Biochemist: The target is a putative transcriptional regulator from Owenweeksia hongkongensis.

Its sequence: MKDNSLLKGALSTLILKLLADNGQMYGYEIIQKIKEASADQMQITEGALYPALHKMEQNGLLKSELRPVSGRTRKYYSLSPKGQKATQSKLDQLQEFLSSIQMIIQPKAN

The starting antibody Fv, numbered sequentially along each chain: VH: QVQLVQSGAEMKKPGASVKVSCKASGYTLTIYFIHWVRQAPGQGLEWMGWINLNSGETNYAQKFQDWVTMTRDTSINTAYMELRLRSDDTAVYYCARPRVDPSATGFLDWGQGTLVTVSS VL: DIQMTQSPSFLSASVGDRVTITCRASQGISYELAWYQQKPGKAPKLLIYAADNLERGVPSRFGGSGSGTEFTLTISSLQPEDFATYYCQQDYDDPWTFGPGTKVEIK

The two are predicted to dock like this:
């Protein structure tokens, strides 16, 4: 995705979904997974990801830990219990929003 | 905000050993790994291996496996690289620490380097 | 072991030029590539991490791109302080390896 403003609005929900599906992930793994899942149509920068992860952790949605991994240390994120409970509601809200947008931009009926 | 400060230059003969220190300091010292990288005069960078400062686990490049010993002293946040010297081991030896967050790719913090000169 | 190559080995350029340096890995390394600048007598300085991310404090004229086996460092408008040697480095798999370097000199 070449315009990050659209992605930015959905980012926290996408992070919740990815962590729900995959368990623990480190920050750049999230970036790569979104890029792969969208066939390179969506690209999240570190500048967008980092503030979102920080805010979500401050809000109690995520927890993190540092792990040594073959010569380096990585910070892994996972859902807190609060984050787990919030994930389905956030996904439903995003789906409802996308449906509304599609109604507006849908081509003429044929 | 991590600083890596290395011991001073050394002049040695072939067959001797050198022990270079690398002291880590900074406000957020969750340093698990120190790597060692050397550079012969006019040459490129050559990775030697790493040590985990918490566990003492080491991983050496195969070229150095029989020649290098990496140790640490966790009480003073210091890593050591000891090398049994040959005539072609003249180089600047760097310690380095990878990035942590959000990506661990790349050596963000480097020591100032320690010149080890081997002369017969 | 993953071998890293760089091209060109040496380039002569003028202030204001656009410079492109290519790094190739002998096998796929995903995004796990870093670029360094080194000036004589100094430690290497990290410019680009994870293939395309600009390190804090690095001027925006530097950019990285690529994934898999081919990576590029670009300097959009060369400045006098950019004459240095540039290295790529992979940390995808042990042993971690550097490219042989690209020396950028004043024309």
């Amino acid at each position: 995705m070449k315009d990050n403003s659209l992605l930015k609005g959905a980012l926290s929900t996408l992070i919740l979904k990815l962590l729900a599906d995959n368990g623990q992930m480190y920050g750049y793994e999230i970036i790569q997974k979104i890029k792969e899942a969208s066939a390179d149509q969506m690209q999240i920068t570190e500048g967008a990801l980092y503030p979102a992860l920080h805010k979500m952790e401050q809000n109690g949605l995520l927890k993190s830990e540092l792990r040594p991994v073959s010569g380096r240390t990585r910070k892994y994120y996972s859902l807190s219990p609060k984050g787990q409970k919030a994930t389905q509601s956030k996904l439903d809200q995003l789906q409802e929003f996308l449906s509304s947008i599609q109604m507006i931009i849908q081509p003429k009926a044929n | 905000q991590v600083q890596l400060v290395q011991s001073g230059a050394e002049m040695k003969k072939p067959g001797a050993s050198v022990k270079v220190s690398c002291k880590a300091s900074g406000y957020t010292l969750t340093i698990y790994f120190i790597h060692w990288v050397r550079q012969a005069p006019g040459q490129g960078l050559e990775w030697m291996g790493w040590i985990n400062l918490n566990s003492g686990e080491t991983n050496y490049a195969q070229k150095f496996q029989d020649w290098v010993t990496m140790t640490r002293d966790t009480s003073i946040n210091t890593a050591y690289m000891e090398l049994r010297l040959r005539s072609d081991d003249t180089a600047v030896y760097y310690c380095a620490r990878p990035r942590v967050d959000p990506s661990a790719t790349g050596f963000l913090d480097w020591g100032q380097g320690t010149l080890v000169t081997v002369s017969s | 072991d993953i071998q890293m190559t760089q091209s060109p080995s040496f380039l002569s350029a003028s202030v204001g030029d656009r410079v492109t340096i290519t790094c190739r890995a002998s096998q796929g390394i995903s995004y796990e590539l870093a670029w360094y600048q080194q000036k004589p007598g100094k430690a290497p300085k990290l410019l680009i991490y994870a293939a395309d991310n600009l390190e804090r404090g690095v001027p925006s004229r530097f950019g990285g791109s690529g994934s898999g086996t081919e990576f590029t460092l670009t300097i959009s408008s060369l400045q006098p302080e950019d004459f240095a040697t540039y290295y790529c480095q992979q940390d995808y798999d042990d042993p971690w390896t550097f490219g042989p370097g690209t020396k950028v000199e004043i024309k």

Structural biologist: Every structure and every change in binding here is a computed estimate, not a measurement.

Biochemist: True or false: heavy D101W, in CDR-H3, weakens binding.

Structural biologist: False; predicted binding barely shifts. Asp101 hydrogen-bonds to the target's Tyr50 and rests against its Lys75. Tryptophan keeps only a contact with Tyr50, so those polar interactions seem dispensable. The starting design remains the baseline.

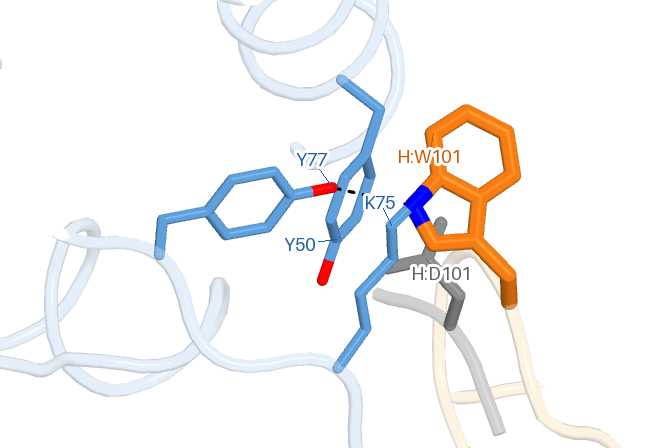
Heavy D101W, with the old side chain gray, the new one orange, and target Tyr50, Lys75 and Tyr77 blue. Here and below, any dashes link polar atoms that lie close in one sampled model; some don't hold up in repeat predictions, and the text doesn't count them.

Biochemist: How does heavy F33G look for binding?

Structural biologist: Poor; predicted binding deteriorates. In CDR-H1, Phe33 lies against the target's Pro68, Gly71 and Arg72, around a turn between strands. With glycine, no reliable pose emerges, plausibly because the ring supporting that turn is gone.

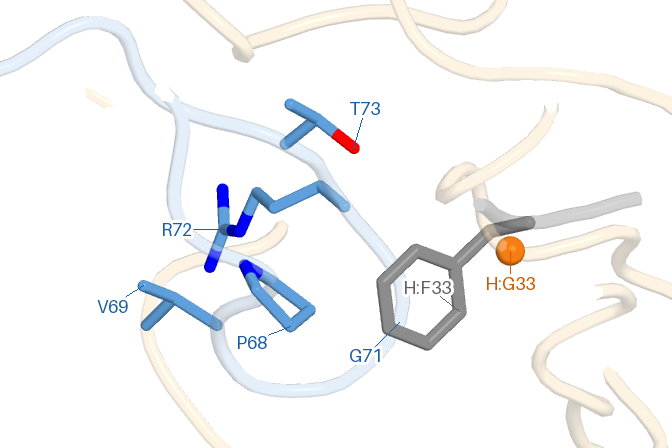
Heavy F33G beside target Pro68, Gly71 and Arg72.

Biochemist: Following heavy V100P, how does the candidate compare with the baseline?

Structural biologist: It is predicted to bind worse. Val100 contacts the target's Thr73. Proline may force CDR-H3 out of shape, but the modelled complex is too uncertain to tell.

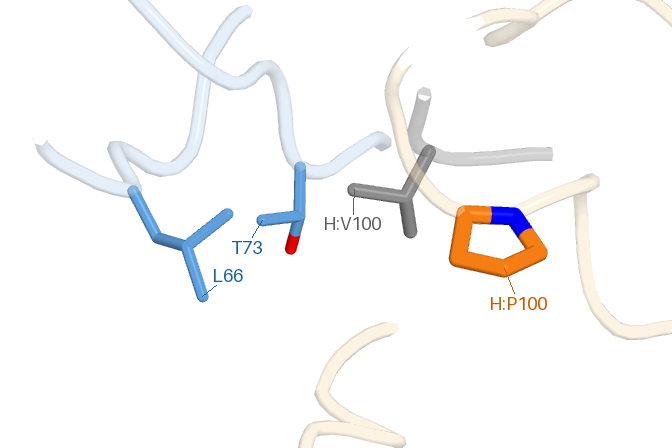
Heavy V100P near target Leu66 and Thr73.

Biochemist: I'm worried heavy H35L might wreck binding. Should I be?

Structural biologist: Yes, binding is predicted to worsen sharply. His35, in CDR-H1, sits against the target's Gly71 and hydrogen-bonds to its backbone. Leucine cannot make that bond, which may be why this candidate has no dependable pose.

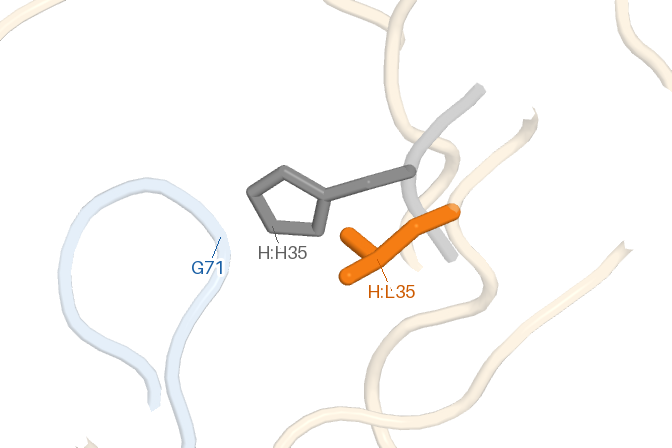
Heavy H35L beside target Gly71.

Biochemist: Is it true that heavy Y32H would leave binding unaffected?

Structural biologist: Yes, essentially unaffected in the prediction. Tyr32 of CDR-H1 only grazes the target's Thr73. Histidine sits closer and hydrogen-bonds to it, yet brings no evident benefit, so the baseline stands.

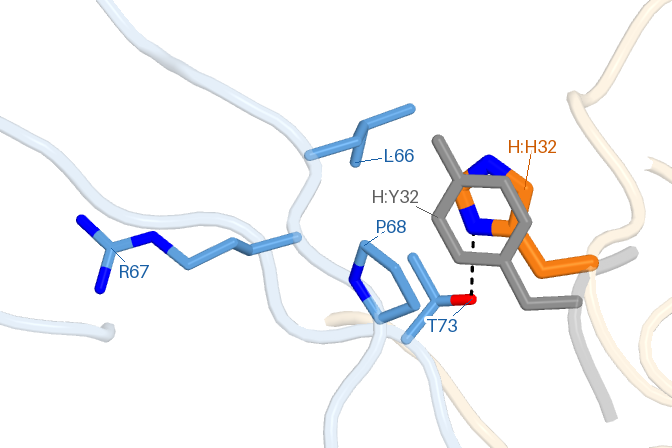
Heavy Y32H near target Leu66, Arg67, Pro68 and Thr73.

Biochemist: True or false: heavy Y32L/T105F with light D52E makes a weaker binder.

Structural biologist: False, it is predicted to be stronger and becomes the baseline. Heavy Thr105 in CDR-H3 has no lasting contact, whereas phenylalanine reaches the target's Tyr28. Heavy Leu32 still just brushes target Thr73, and light Glu52 in CDR-L2 skims target Tyr28, as aspartate does, plus Lys35. Heavy Ile31 also gains contacts with target Leu66 and Thr73, and heavy Ser103 a hydrogen bond to target Glu46. The aromatic pairing is an attractive explanation, but this candidate cannot separate the edits.

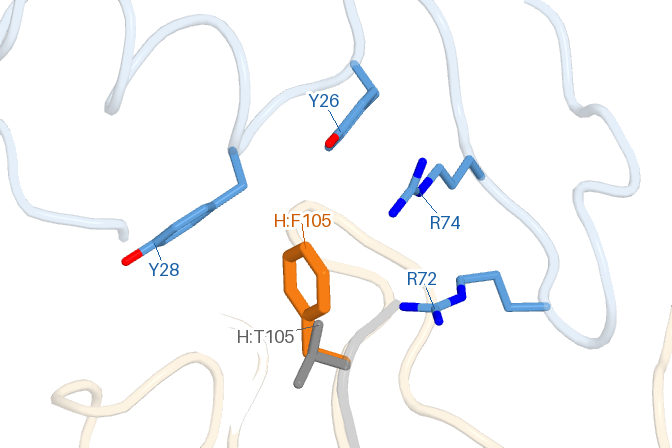
Heavy T105F near target Tyr26, Tyr28, Arg72 and Arg74.

Biochemist: How does heavy A104D look?

Structural biologist: Very promising: predicted binding improves greatly. Ala104 in CDR-H3 already touches the target's Arg72 and makes a backbone hydrogen bond with it. Aspartate keeps both and adds salt bridges to target Arg72 and Arg74. Placing a negative charge by these arginines probably outweighs the contacts lost by heavy Pro102 and light Trp96. This is the new baseline.

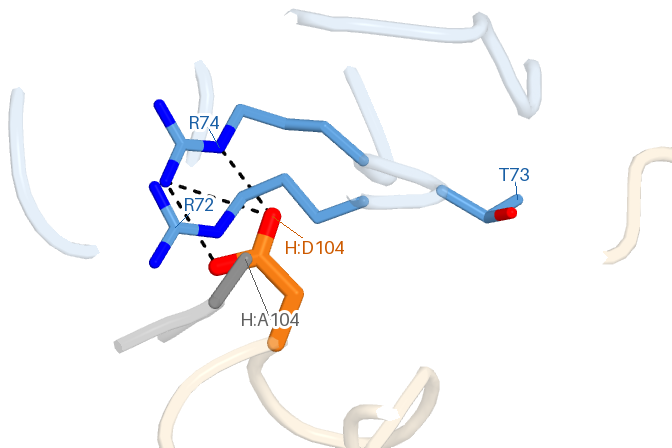
Heavy A104D beside target Arg72, Thr73 and Arg74.

Biochemist: Following heavy I31V, how does binding compare?

Structural biologist: It is predicted to be comparable. Ile31 in CDR-H1 touches the target's Arg67 and Pro68 and makes a backbone hydrogen bond with its Thr73. The shorter valine holds no consistent contact, while light Trp96 regains target Gly71. The contacts don't explain why the loss costs so little. Isoleucine stays.

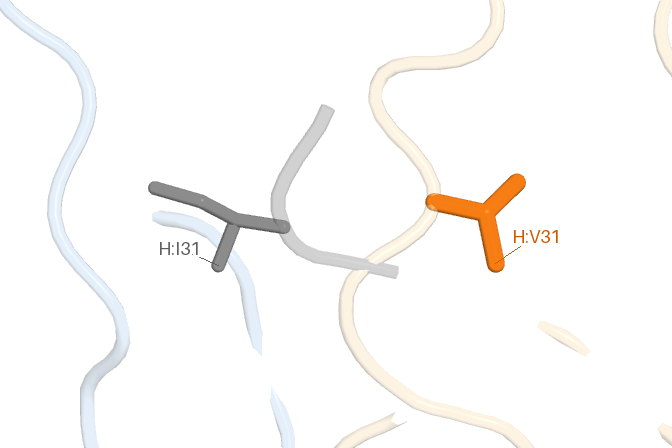
Heavy I31V, with the old binder laid onto the new pose and no target residue near enough to draw.

Biochemist: Should I worry that heavy L32N might wreck binding?

Structural biologist: No, it seems to leave predicted binding alone. Asparagine, like leucine, hardly reaches the target's Thr73, so polarity appears to matter little here. Leucine stays.

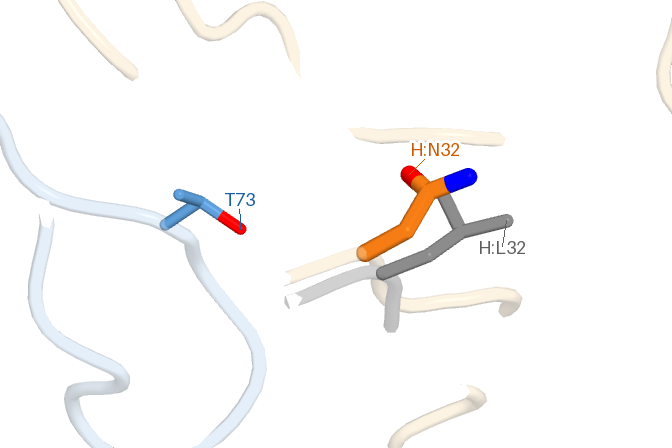
Heavy L32N near target Thr73.

Biochemist: Is it true that heavy D101Q would leave binding unaffected?

Structural biologist: Yes, the prediction is about level. Asp101 now forms a salt bridge with the target's Lys75, which neutral glutamine only grazes. As with tryptophan, giving up the charge seems tolerable, but the edit isn't kept.

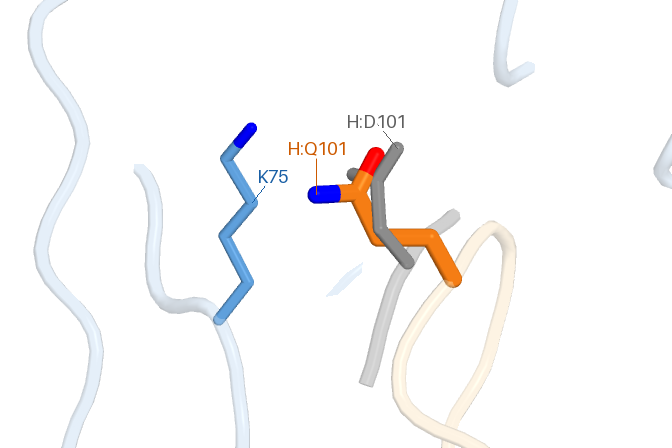
Heavy D101Q near target Lys75.

Biochemist: True or false: heavy S103Q weakens binding.

Structural biologist: True, it is predicted to become weaker. Ser103 in CDR-H3 lies against the target's Tyr28 and Tyr50 and hydrogen-bonds to its Glu46. Glutamine keeps all that, but light Ala50 and Asn53 lose their hold on target Tyr28. The longer side chain may nudge the light chain away.

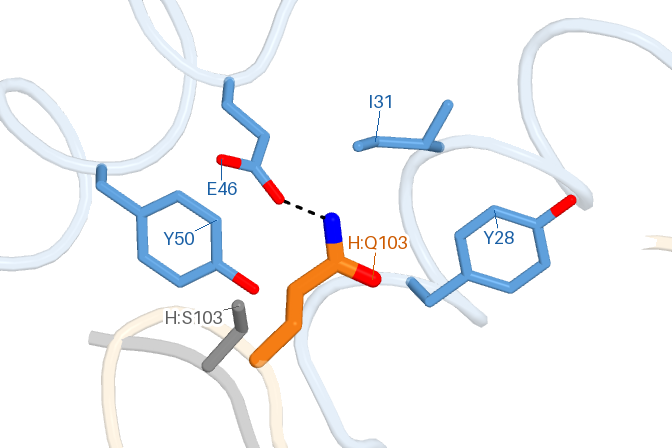
Heavy S103Q among target Tyr28, Ile31, Glu46 and Tyr50.

Biochemist: How does heavy L32I look?

Structural biologist: Unremarkable, with predicted binding unchanged. Moving the branch point leaves the same faint contact with the target's Thr73, as suits a position at the interface's edge. The baseline holds.

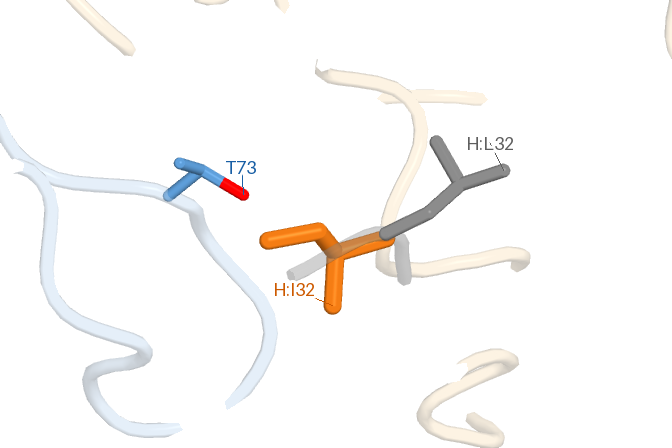
Heavy L32I near target Thr73.

Biochemist: Following light E32V, how does the candidate compare?

Structural biologist: It is predicted to bind better and takes over as the baseline. In CDR-L1, Glu32 forms a salt bridge with the target's Arg72; valine instead settles against its Tyr28. Light Ser30 gains a hydrogen bond to that tyrosine and heavy Asp101 one to target His54, though light Tyr49 loses its bond to target Glu46. With heavy Asp104 already serving the arginines, a nonpolar neighbor for Tyr28 may be worth more than another acid.

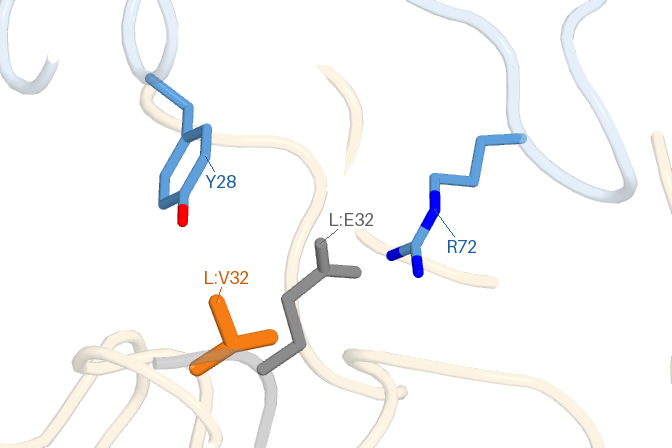
Light E32V near target Tyr28 and Arg72.

Biochemist: I'm worried about heavy H35E/D101S with light Y49F. Should I be?

Structural biologist: Yes, predicted binding falls steeply. Heavy Glu35 trades histidine's bond to the target's Gly71 backbone for a salt bridge with its Arg72. Heavy Ser101 gives up the links to target His54 and Lys75, while light Phe49, in the framework, sits closer to target Glu46. Light Asp91 also loses its backbone hydrogen bond with target Arg72. I suspect heavy position 35, given the leucine result, but the blame can't be assigned.

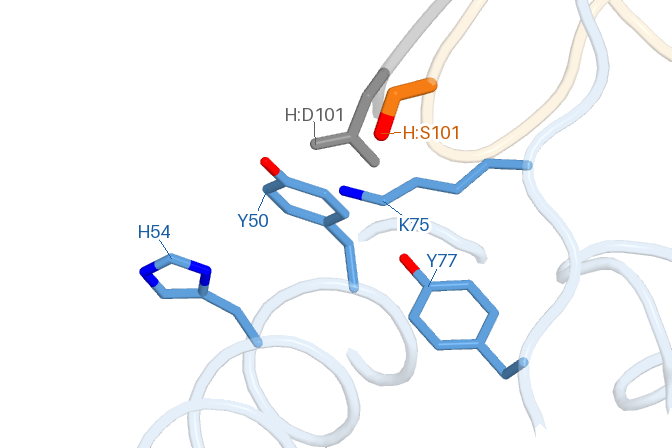
Heavy D101S near target Tyr50, His54, Lys75 and Tyr77.

Biochemist: Is it true that light Y31F would leave binding unaffected?

Structural biologist: No, predicted binding drops. This CDR-L1 tyrosine touches the target's Tyr28, Ile31 and Glu46, hydrogen-bonding to the glutamate. Phenylalanine lacks the hydroxyl and contacts target Tyr28 and Gln32 instead, while light Ser30 and heavy Asp101 lose their hydrogen bonds. The hydroxyl probably helps seat the loop.

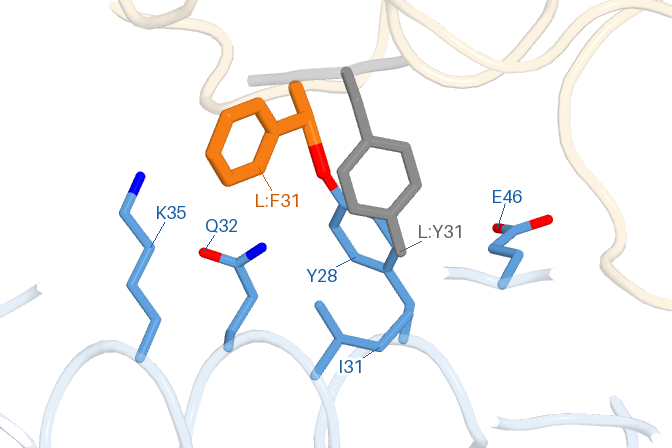
Light Y31F near target Tyr28, Ile31, Gln32 and Glu46.

Biochemist: True or false: heavy F105N makes a weaker binder.

Structural biologist: True, much weaker in the prediction. Phe105 spans the target's Tyr28 and Arg72, whereas asparagine finds no stable partner. Heavy Ser103 and Asp104 also lose their hydrogen bonds to target Glu46 and Arg72, respectively, suggesting that the ring braces this stretch of CDR-H3.

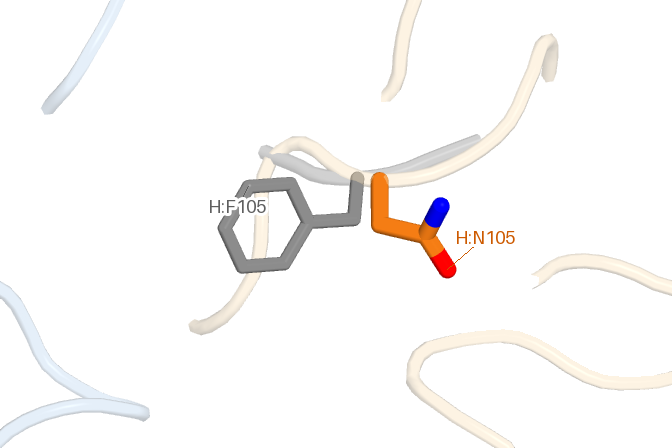
Heavy F105N, with the old binder laid onto the new pose and no target residue close enough to show.

Biochemist: Which design comes out best overall?

Structural biologist: The one carrying heavy Y32L/A104D/T105F and light E32V/D52E. It is predicted to bind far better than the start, with a confidently modelled interface.

Its sequence: VH: QVQLVQSGAEMKKPGASVKVSCKASGYTLTILFIHWVRQAPGQGLEWMGWINLNSGETNYAQKFQDWVTMTRDTSINTAYMELRLRSDDTAVYYCARPRVDPSDFGFLDWGQGTLVTVSS VL: DIQMTQSPSFLSASVGDRVTITCRASQGISYVLAWYQQKPGKAPKLLIYAAENLERGVPSRFGGSGSGTEFTLTISSLQPEDFATYYCQQDYDDPWTFGPGTKVEIK

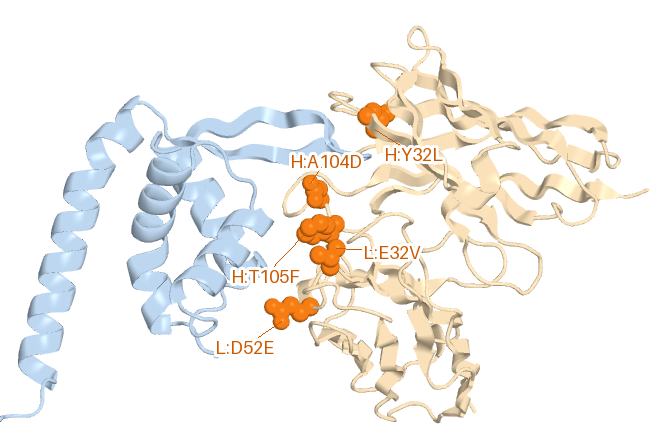
The final complex, with the target pale blue, the binder pale orange and side chains that differ from the start as orange spheres.

Biochemist: What does this target want from a binder?

Structural biologist: The predictions favor a close grip on the target's turn around Gly71 and Arg72: an aromatic ring at heavy 33, histidine at heavy 35 to bond with the backbone, and an acid at heavy 104 for target Arg72 and Arg74. Around target Tyr28 they favor phenylalanine at heavy 105 and a small nonpolar side chain at light 32. Target Glu46 suits the hydroxyls of light Tyr31 and heavy Ser103.

Heavy 31, 32 and 101 tolerate the single edits tried. The predictions argue against stripping the rings from heavy 33 or 105, replacing heavy His35, putting proline at heavy 100, lengthening heavy Ser103 or removing the hydroxyl from light Tyr31.